User: The target is a WYL domain-containing protein from unclassified Candidatus Micrarchaeota.

Target sequence: MLSTRKKVERALAEGVLIDITYESAKRVVTERGVLPECVWEEDGREYCLGFCTLRNAERTFRLDRIKEISH

Starting nanobody, numbered sequentially rather than by an antibody scheme: QVQLVESGGGLVQPGGSLRLSCAASGSISSFNIVGWYRQAPGEQRESVASMIRSGIKAYADSVKGRFTISRDNAKNTVALQMNSLKPEDTAVYYCHAAEVIGNKRYEYWGQGTQVTVSS

The predicted pose of the binder on its target:
């Protein structure tokens, strides 16, 4: 079973959009498409920068706030 | 250490145009995102335009249709073409870039260039 990080890295390598269910810091749950650009770790947390179809702009997502992810 | 240096700012009349340029000391092809921010006195710095490595661009609503971001990997530069300038575009404009190396994110900012649109 692939971790969230591995699923995002696979989509990044393939250049494909992923659909995520994301819970913000304010506990608002949304669904959005993300085209990943890069993934990194900072202070024990993992992040993804990607183009967000809901915002029509780039956004940084915390991987531990992704509730569901599909390709 | 990557350094970013902006140029092309100045004073222009409303309706005029300016082209900002940002020269990078490192290869810009390695940056995951490049862009331009601006900050007017008493306001927070805001994103104006950005481009991820794949070439997808994003713009603030206030500049859509008037500003165009581009990059030239051979010249190692990022540009912002600003047309139909308005007094509310008056601000210091900052070049911005970020990249991930070895699972760590690095962020770079220029010192800024002043754009003044006379009213």
């Amino acid at each position: 079973m692939l971790s969230t990080r591995k699923k995002v890295e696979r989509a990044l390598a393939e250049g494909v959009l992923i659909d995520i269910t994301y819970e913000s810091a304010k506990r608002v749950v949304t669904e959005r498409g993300v085209l990943p650009e890069c993934v990194w770790e900072e202070d024990g947390r993992e992040y993804c920068l990607g183009f967000c179809t809901l915002r029509n702009a780039e956004r940084t997502f915390r991987l531990d706030r992704i509730k569901e992810i599909s390709h | 250490q990557v350094q970013l240096v902006e140029s092309g700012g100045g004073l222009v009349q409303p309706g005029g145009s300016l082209r900002l340029s940002c020269a990078a000391s490192g290869s810009i092809s390695s940056f995951n995102i490049v862009g331009w921010y601006r900050q007017a006195p008493g306001e927070q710095r805001e994103s104006v335009a950005s481009m991820i490595r794949s070439g997808i661009k994003a713009y603030a609503d206030s500049v859509k249709g008037r500003f165009t971001i581009s990059r030239d990997n051979a010249k190692n530069t990022v540009a912002l073409q600003m047309n139909s300038l308005k007094p509310e575009d008056t601000a210091v404009y900052y070049c911005h870039a970020a990249e991930v190396i070895g699972n760590k994110r690095y962020e770079y900012w220029g010192q800024g260039t002043q754009v003044t649109v006379s009213s």

Reply: All structures and binding effects here are predictions, not measurements, and may be mistaken.

User: What happens when the binder takes Ile56Trp in CDR2 and Lys104Trp in CDR3?

Reply: Predicted affinity decreases sharply. In the parent sequence, the best design so far, Ile56 rests against target Phe51, while Lys104 only grazes target Trp40 and Glu41. The variant has no reliable placement on the target, so its contacts are unknown. Two indole rings may be too much bulk, but neither can be blamed individually.

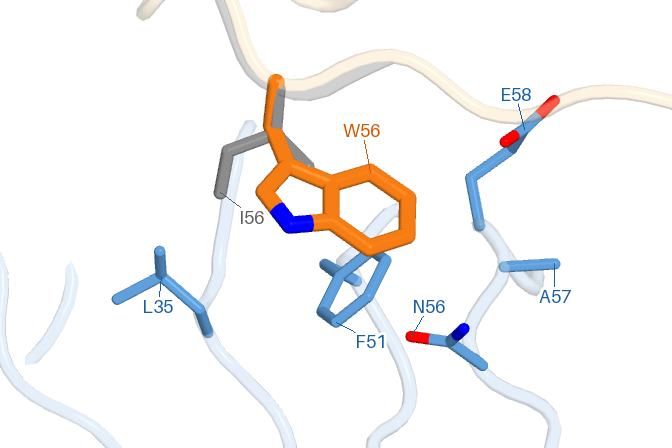
Ile56Trp is overlaid on the parent's pose near target Leu35, Phe51 and Glu58, with the old side chain gray, the new one orange and target residues blue. Throughout, dashed lines are the polar contacts of just the one model drawn; some don't hold up in repeat predictions, and the text doesn't count them.

User: How do Asn103Trp and Arg105Ile fare, both in CDR3?

Reply: This variant underperforms in silico. Binder Asn103 hydrogen-bonds to target Arg5 in a helix and Glu41 in a strand, and lies against Trp40. Tryptophan keeps the backbone pairing with Glu41 but trades the other contacts for packing against target Arg5, Glu9 and Val39. Binder Ile105 still touches Trp40, as the arginine does. The lost hydrogen bonds are a plausible cause, though either mutation could contribute.

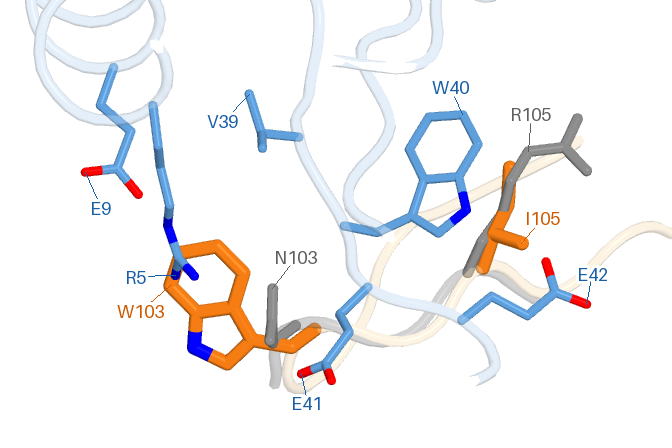
Asn103Trp and Arg105Ile are shown with target Arg5, Glu9, Val39, Trp40 and Glu41.

User: What about Ser50Gly in CDR2?

Reply: The modelled interaction gets much weaker. Binder Ser50 hydrogen-bonds to target Glu58, and with glycine no dependable complex emerges. Glycine has no hydroxyl to offer a carboxylate and also loosens the backbone, so either effect could explain the loss.

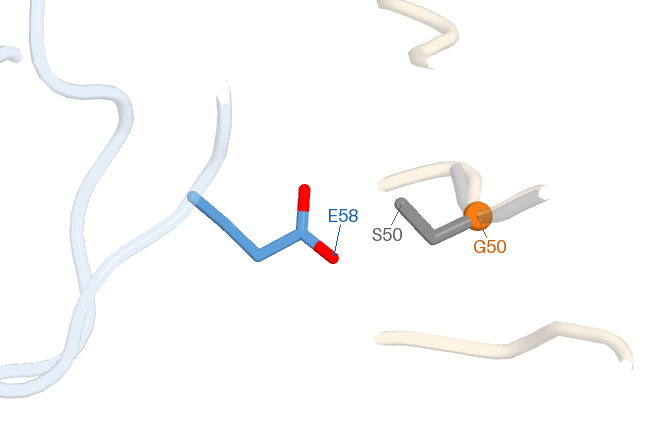
Ser50Gly is superimposed on the parent's pose beside target Glu58.

User: And Asn32Tyr in CDR1?

Reply: It is computed to be strongly unfavorable. Binder Asn32 hydrogen-bonds to target Glu37 and nestles against that residue and Cys38. With tyrosine, the binding arrangement becomes uncertain. Its hydroxyl can donate a hydrogen bond, but sits at the far end of a rigid ring, probably beyond where this strand needs it.

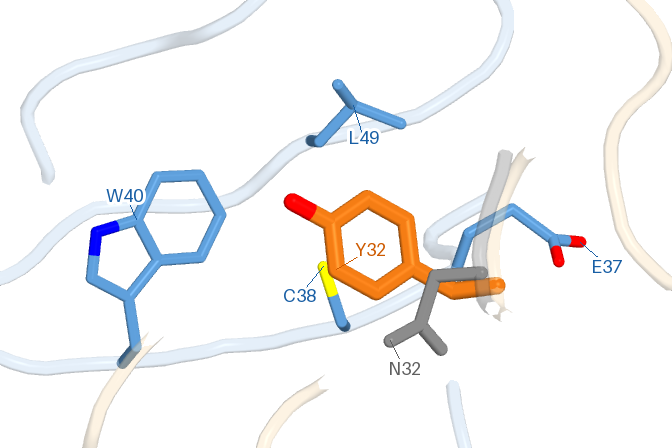
Asn32Tyr appears with target Glu37, Cys38, Trp40 and Leu49.

User: What does Asn32Gln do together with Ser50Lys?

Reply: The pair underperforms by a wide margin in silico. The original residues hydrogen-bond to target Glu37 and Glu58 respectively, whereas the variant cannot be placed with confidence. Glutamine keeps the amide and lysine could complement a glutamate, but both are longer than what they replace. Reach may matter as much as chemistry at one or both sites.

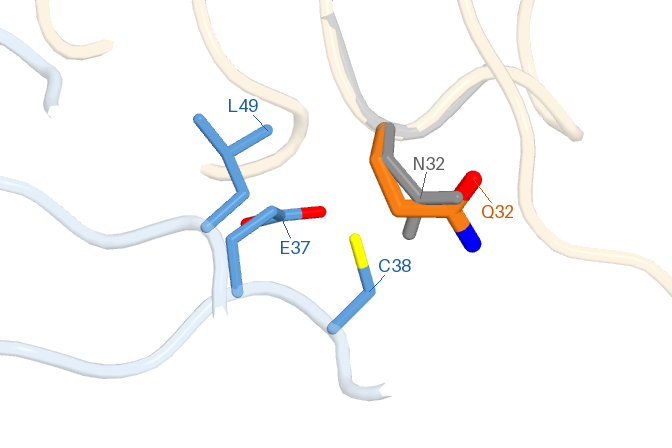
Asn32Gln is laid over the parent's pose near target Glu37, Cys38 and Leu49.

User: What comes of Ser54Lys with Ala58Leu in CDR2?

Reply: Predicted affinity decreases. Binder Ser54 only brushes target Glu37, while the lysine leans on target Leu35. Binder Ala58 touches target Ala57, and leucine extends that contact to target Phe51 and Glu58. Meanwhile, binder Ile52 loses its packing against Glu37. The larger side chains may shift the loop, gaining contacts at the expense of fit.

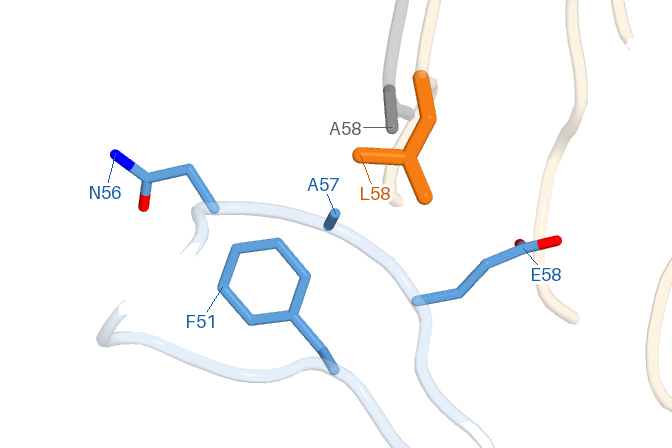
Ala58Leu is drawn among target Phe51, Asn56, Ala57 and Glu58.

User: How does Ala58Val do alone?

Reply: It makes the modelled interaction far weaker. Alanine's methyl group sits against target Ala57, but the valine variant has no trustworthy pose. Valine branches right next to the backbone, which may be hard to accommodate where the chains approach closely.

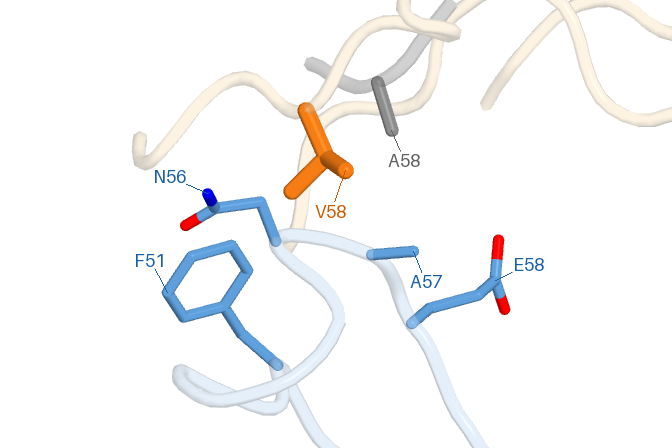
Ala58Val is shown beside target Phe51, Asn56, Ala57 and Glu58.

User: What about Ile52Glu and Ile56Leu in the same loop?

Reply: Together they are computed to be highly unfavorable. Binder Ile52 contacts target Glu37 and binder Ile56 contacts target Phe51, while the variant's interface is unresolved. A new carboxylate beside Glu37 could cause repulsion, although this pair alone cannot establish that.

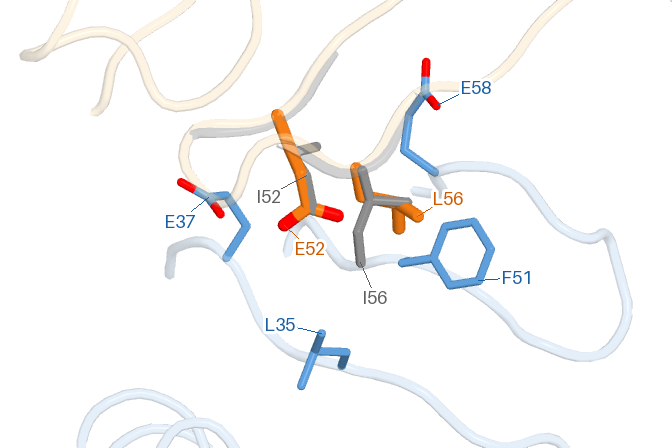
Ile52Glu and Ile56Leu are overlaid on the parent's pose with target Leu35, Glu37, Phe51 and Glu58.

User: And Asn32Leu combined with Ile52Phe?

Reply: Predicted affinity decreases steeply. Both original residues touch target Glu37, and the variant finds no convincing binding position. Leucine cannot reproduce the amide's hydrogen bonding, and phenylalanine may crowd the same strand. Their effects cannot be separated, and the starting nanobody remains the parent sequence.

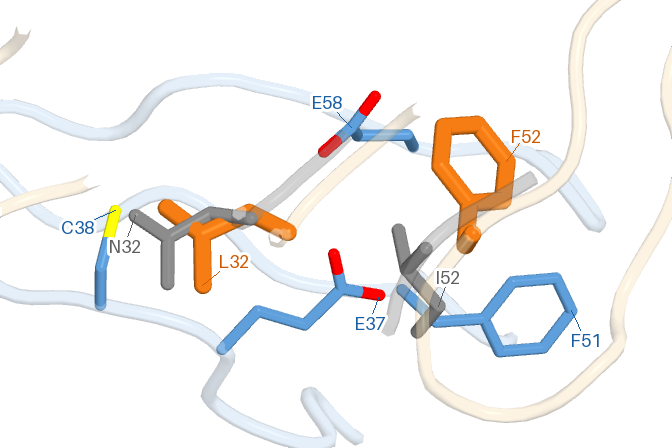
Asn32Leu and Ile52Phe appear with target Glu37, Cys38, Phe51 and Glu58.

User: What does Ile56Leu do by itself?

Reply: It outperforms the parent sequence in silico and is carried forward. Leucine keeps the contact with target Phe51, and binder Ile52 now reaches that ring too. Moving the branch point outward may let both side chains settle around the aromatic surface. This also points to Ile52Glu as the likely problem in the earlier pair.

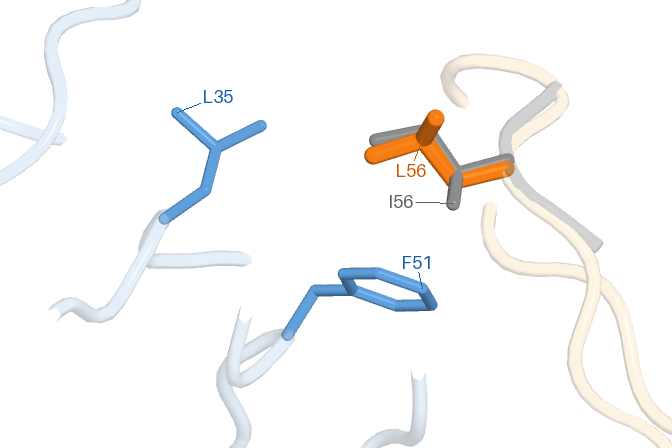
Ile56Leu is shown next to target Leu35 and Phe51.

User: From that new parent sequence, what do Ile52His and Asn103Lys do?

Reply: They underperform severely in silico. In the parent sequence, binder Ile52 lies against target Glu37 and Phe51, and binder Asn103 hydrogen-bonds to target Arg5 and Glu41. No reliable interface is predicted for the variant. Histidine brings polarity to a packing site, and lysine may be repelled by Arg5, so either could be responsible.

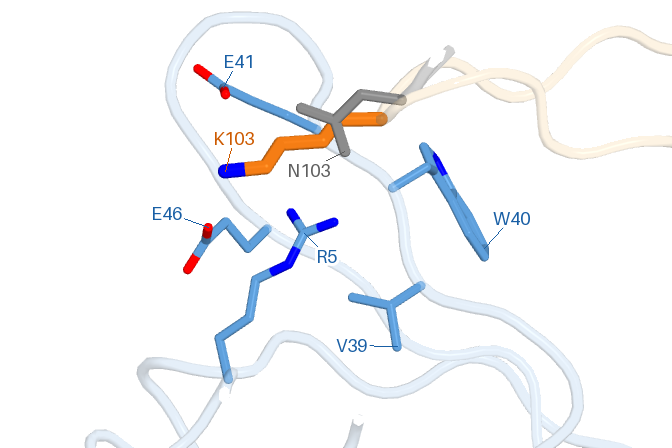
Asn103Lys is superimposed on the parent's pose near target Arg5, Trp40 and Glu41.

User: What about Leu56Trp?

Reply: The modelled interaction gets weaker, so binder Leu56 stays. Tryptophan retains leucine's contact with target Phe51 and adds one with target Leu35. Those contacts do not explain the decline, though a flat, rigid ring may fit less well than leucine.

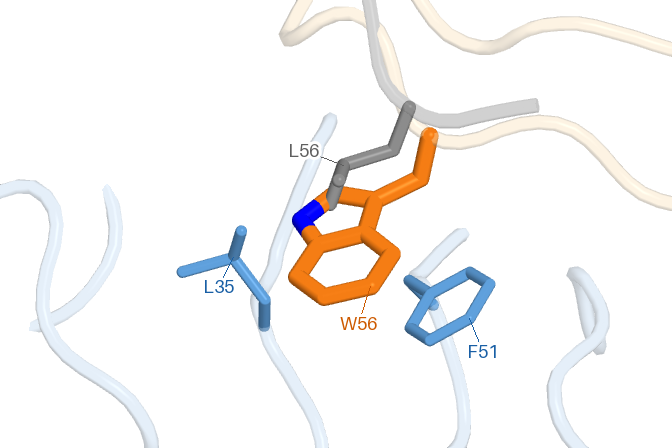
Leu56Trp is drawn with target Leu35 and Phe51.

User: How does Arg53His in CDR2 fare together with Asn103Val?

Reply: Predicted affinity decreases greatly. In this parent sequence, Arg53 rests against target Glu37, and binder Asn103 links target Arg5 and Glu41. The variant's placement is uncertain. Histidine is shorter than arginine and mostly neutral, while valine has no side-chain hydrogen-bonding groups, so both sites may lose polar complementarity.

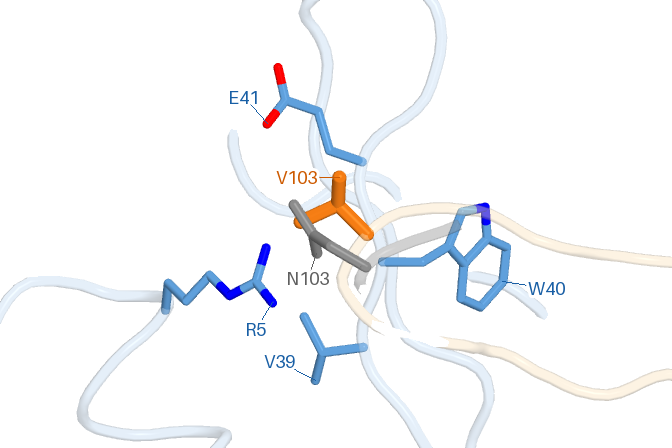
Asn103Val is laid over the parent's pose with target Arg5, Val39, Trp40 and Glu41.

User: What happens with Ile28Val in CDR1 plus Ile52Leu?

Reply: The modelled interaction gets stronger, and both mutations join the parent sequence. Binder position 28 makes no lasting target contact with either residue. At position 52, packing shifts from target Glu37 and Phe51 to Leu49, Phe51 and Glu58. Better coverage of the hydrophobic patch formed by Leu49 and Phe51 is a reasonable explanation, but an indirect effect of binder Val28 cannot be excluded.

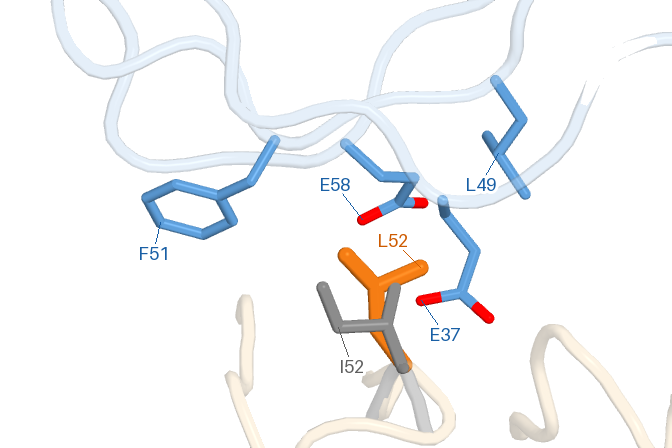
Ile52Leu appears among target Glu37, Leu49, Phe51 and Glu58.

User: And Phe31Leu in CDR1 with Ala58Ser?

Reply: This combination is computed to be favorable, and both are kept. Binder position 31 does not consistently touch the target before or after. Binder Ser58 preserves alanine's packing against target Ala57 and adds a hydrogen bond to the backbone of target Glu58. Serine may supply a polar partner with little extra bulk, although its contribution is not isolated from that of Leu31.

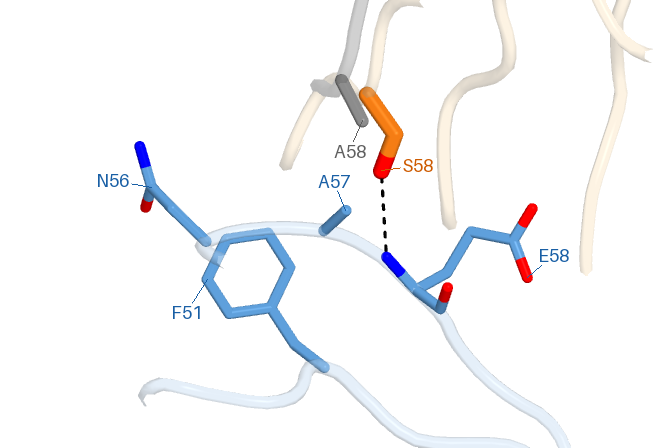
Ala58Ser is shown with target Phe51, Asn56, Ala57 and Glu58.

User: What does Lys104Arg do?

Reply: Predicted affinity is essentially unchanged, so the parent sequence keeps lysine. Lys104 skims target Trp40, and arginine only skims Trp40 and Glu41. Exchanging positive side chains probably matters little at such a peripheral site.

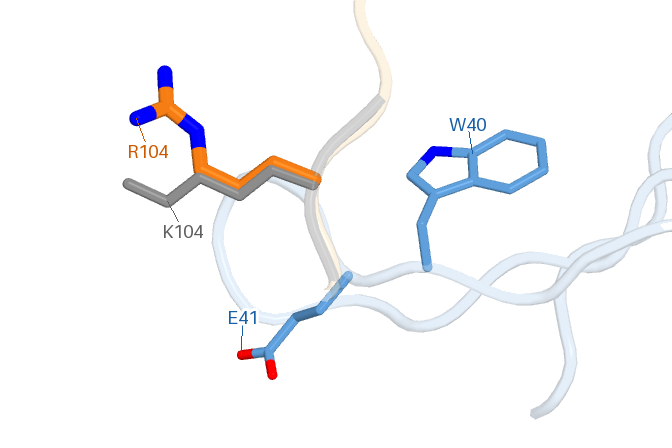
Lys104Arg is drawn beside target Trp40 and Glu41.

User: How about Asn103His?

Reply: The modelled interaction gets much weaker. Histidine keeps a hydrogen bond to target Arg5 and the backbone pairing with Glu41, but loses asparagine's other hydrogen bonds to Glu41 and its packing against Trp40. This single mutation suggests that the compact amide, which donates and accepts hydrogen bonds at once, has a geometry the ring cannot match.

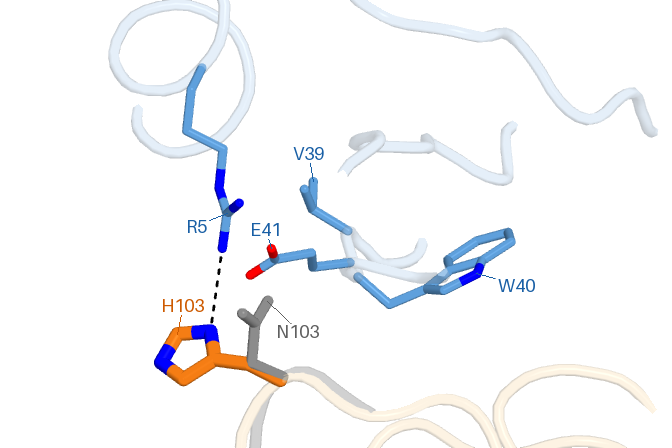
Asn103His appears with target Arg5, Val39, Trp40 and Glu41.

User: Which design is best overall?

Reply: The one carrying Ile28Val, Phe31Leu, Ile52Leu, Ile56Leu and Ala58Ser. It far outperforms the starting nanobody in silico, and its interface is predicted with confidence.

Final sequence: QVQLVESGGGLVQPGGSLRLSCAASGSVSSLNIVGWYRQAPGEQRESVASMLRSGLKSYADSVKGRFTISRDNAKNTVALQMNSLKPEDTAVYYCHAAEVIGNKRYEYWGQGTQVTVSS

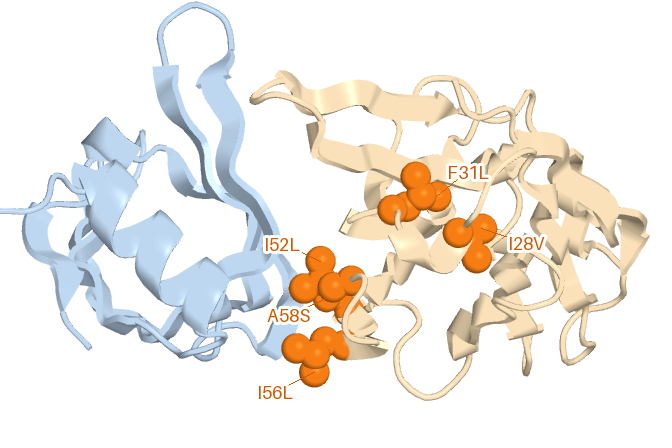
The whole final complex shows the target in pale blue and the binder in pale orange, with side chains that differ from the start as orange spheres.

User: What does this target want from a binder?

Reply: The predictions favor short polar side chains around an aliphatic patch. On the polar side, binder Asn32 hydrogen-bonds to target Glu37, binder Ser50 and Ser58 to target Glu58, and binder Asn103 to target Arg5 and Glu41. Binder Arg53 adds a salt bridge to Glu37.

For packing, they favor leucine at binder positions 52 and 56 against target Phe51, with binder Leu52 and Ile33 also covering target Leu49. Binder Val100 and Arg105 lie against target Trp40, though no variant tests either alone.

They disfavor replacing binder Asn32, Ser50 or Asn103, and placing tryptophan at 56 or valine at 58. Acidic or aromatic residues at 52 and leucine at 58 also look risky, on evidence from paired mutations. In these models, touching more of the target does not make up for a poorer fit or lost hydrogen bonds.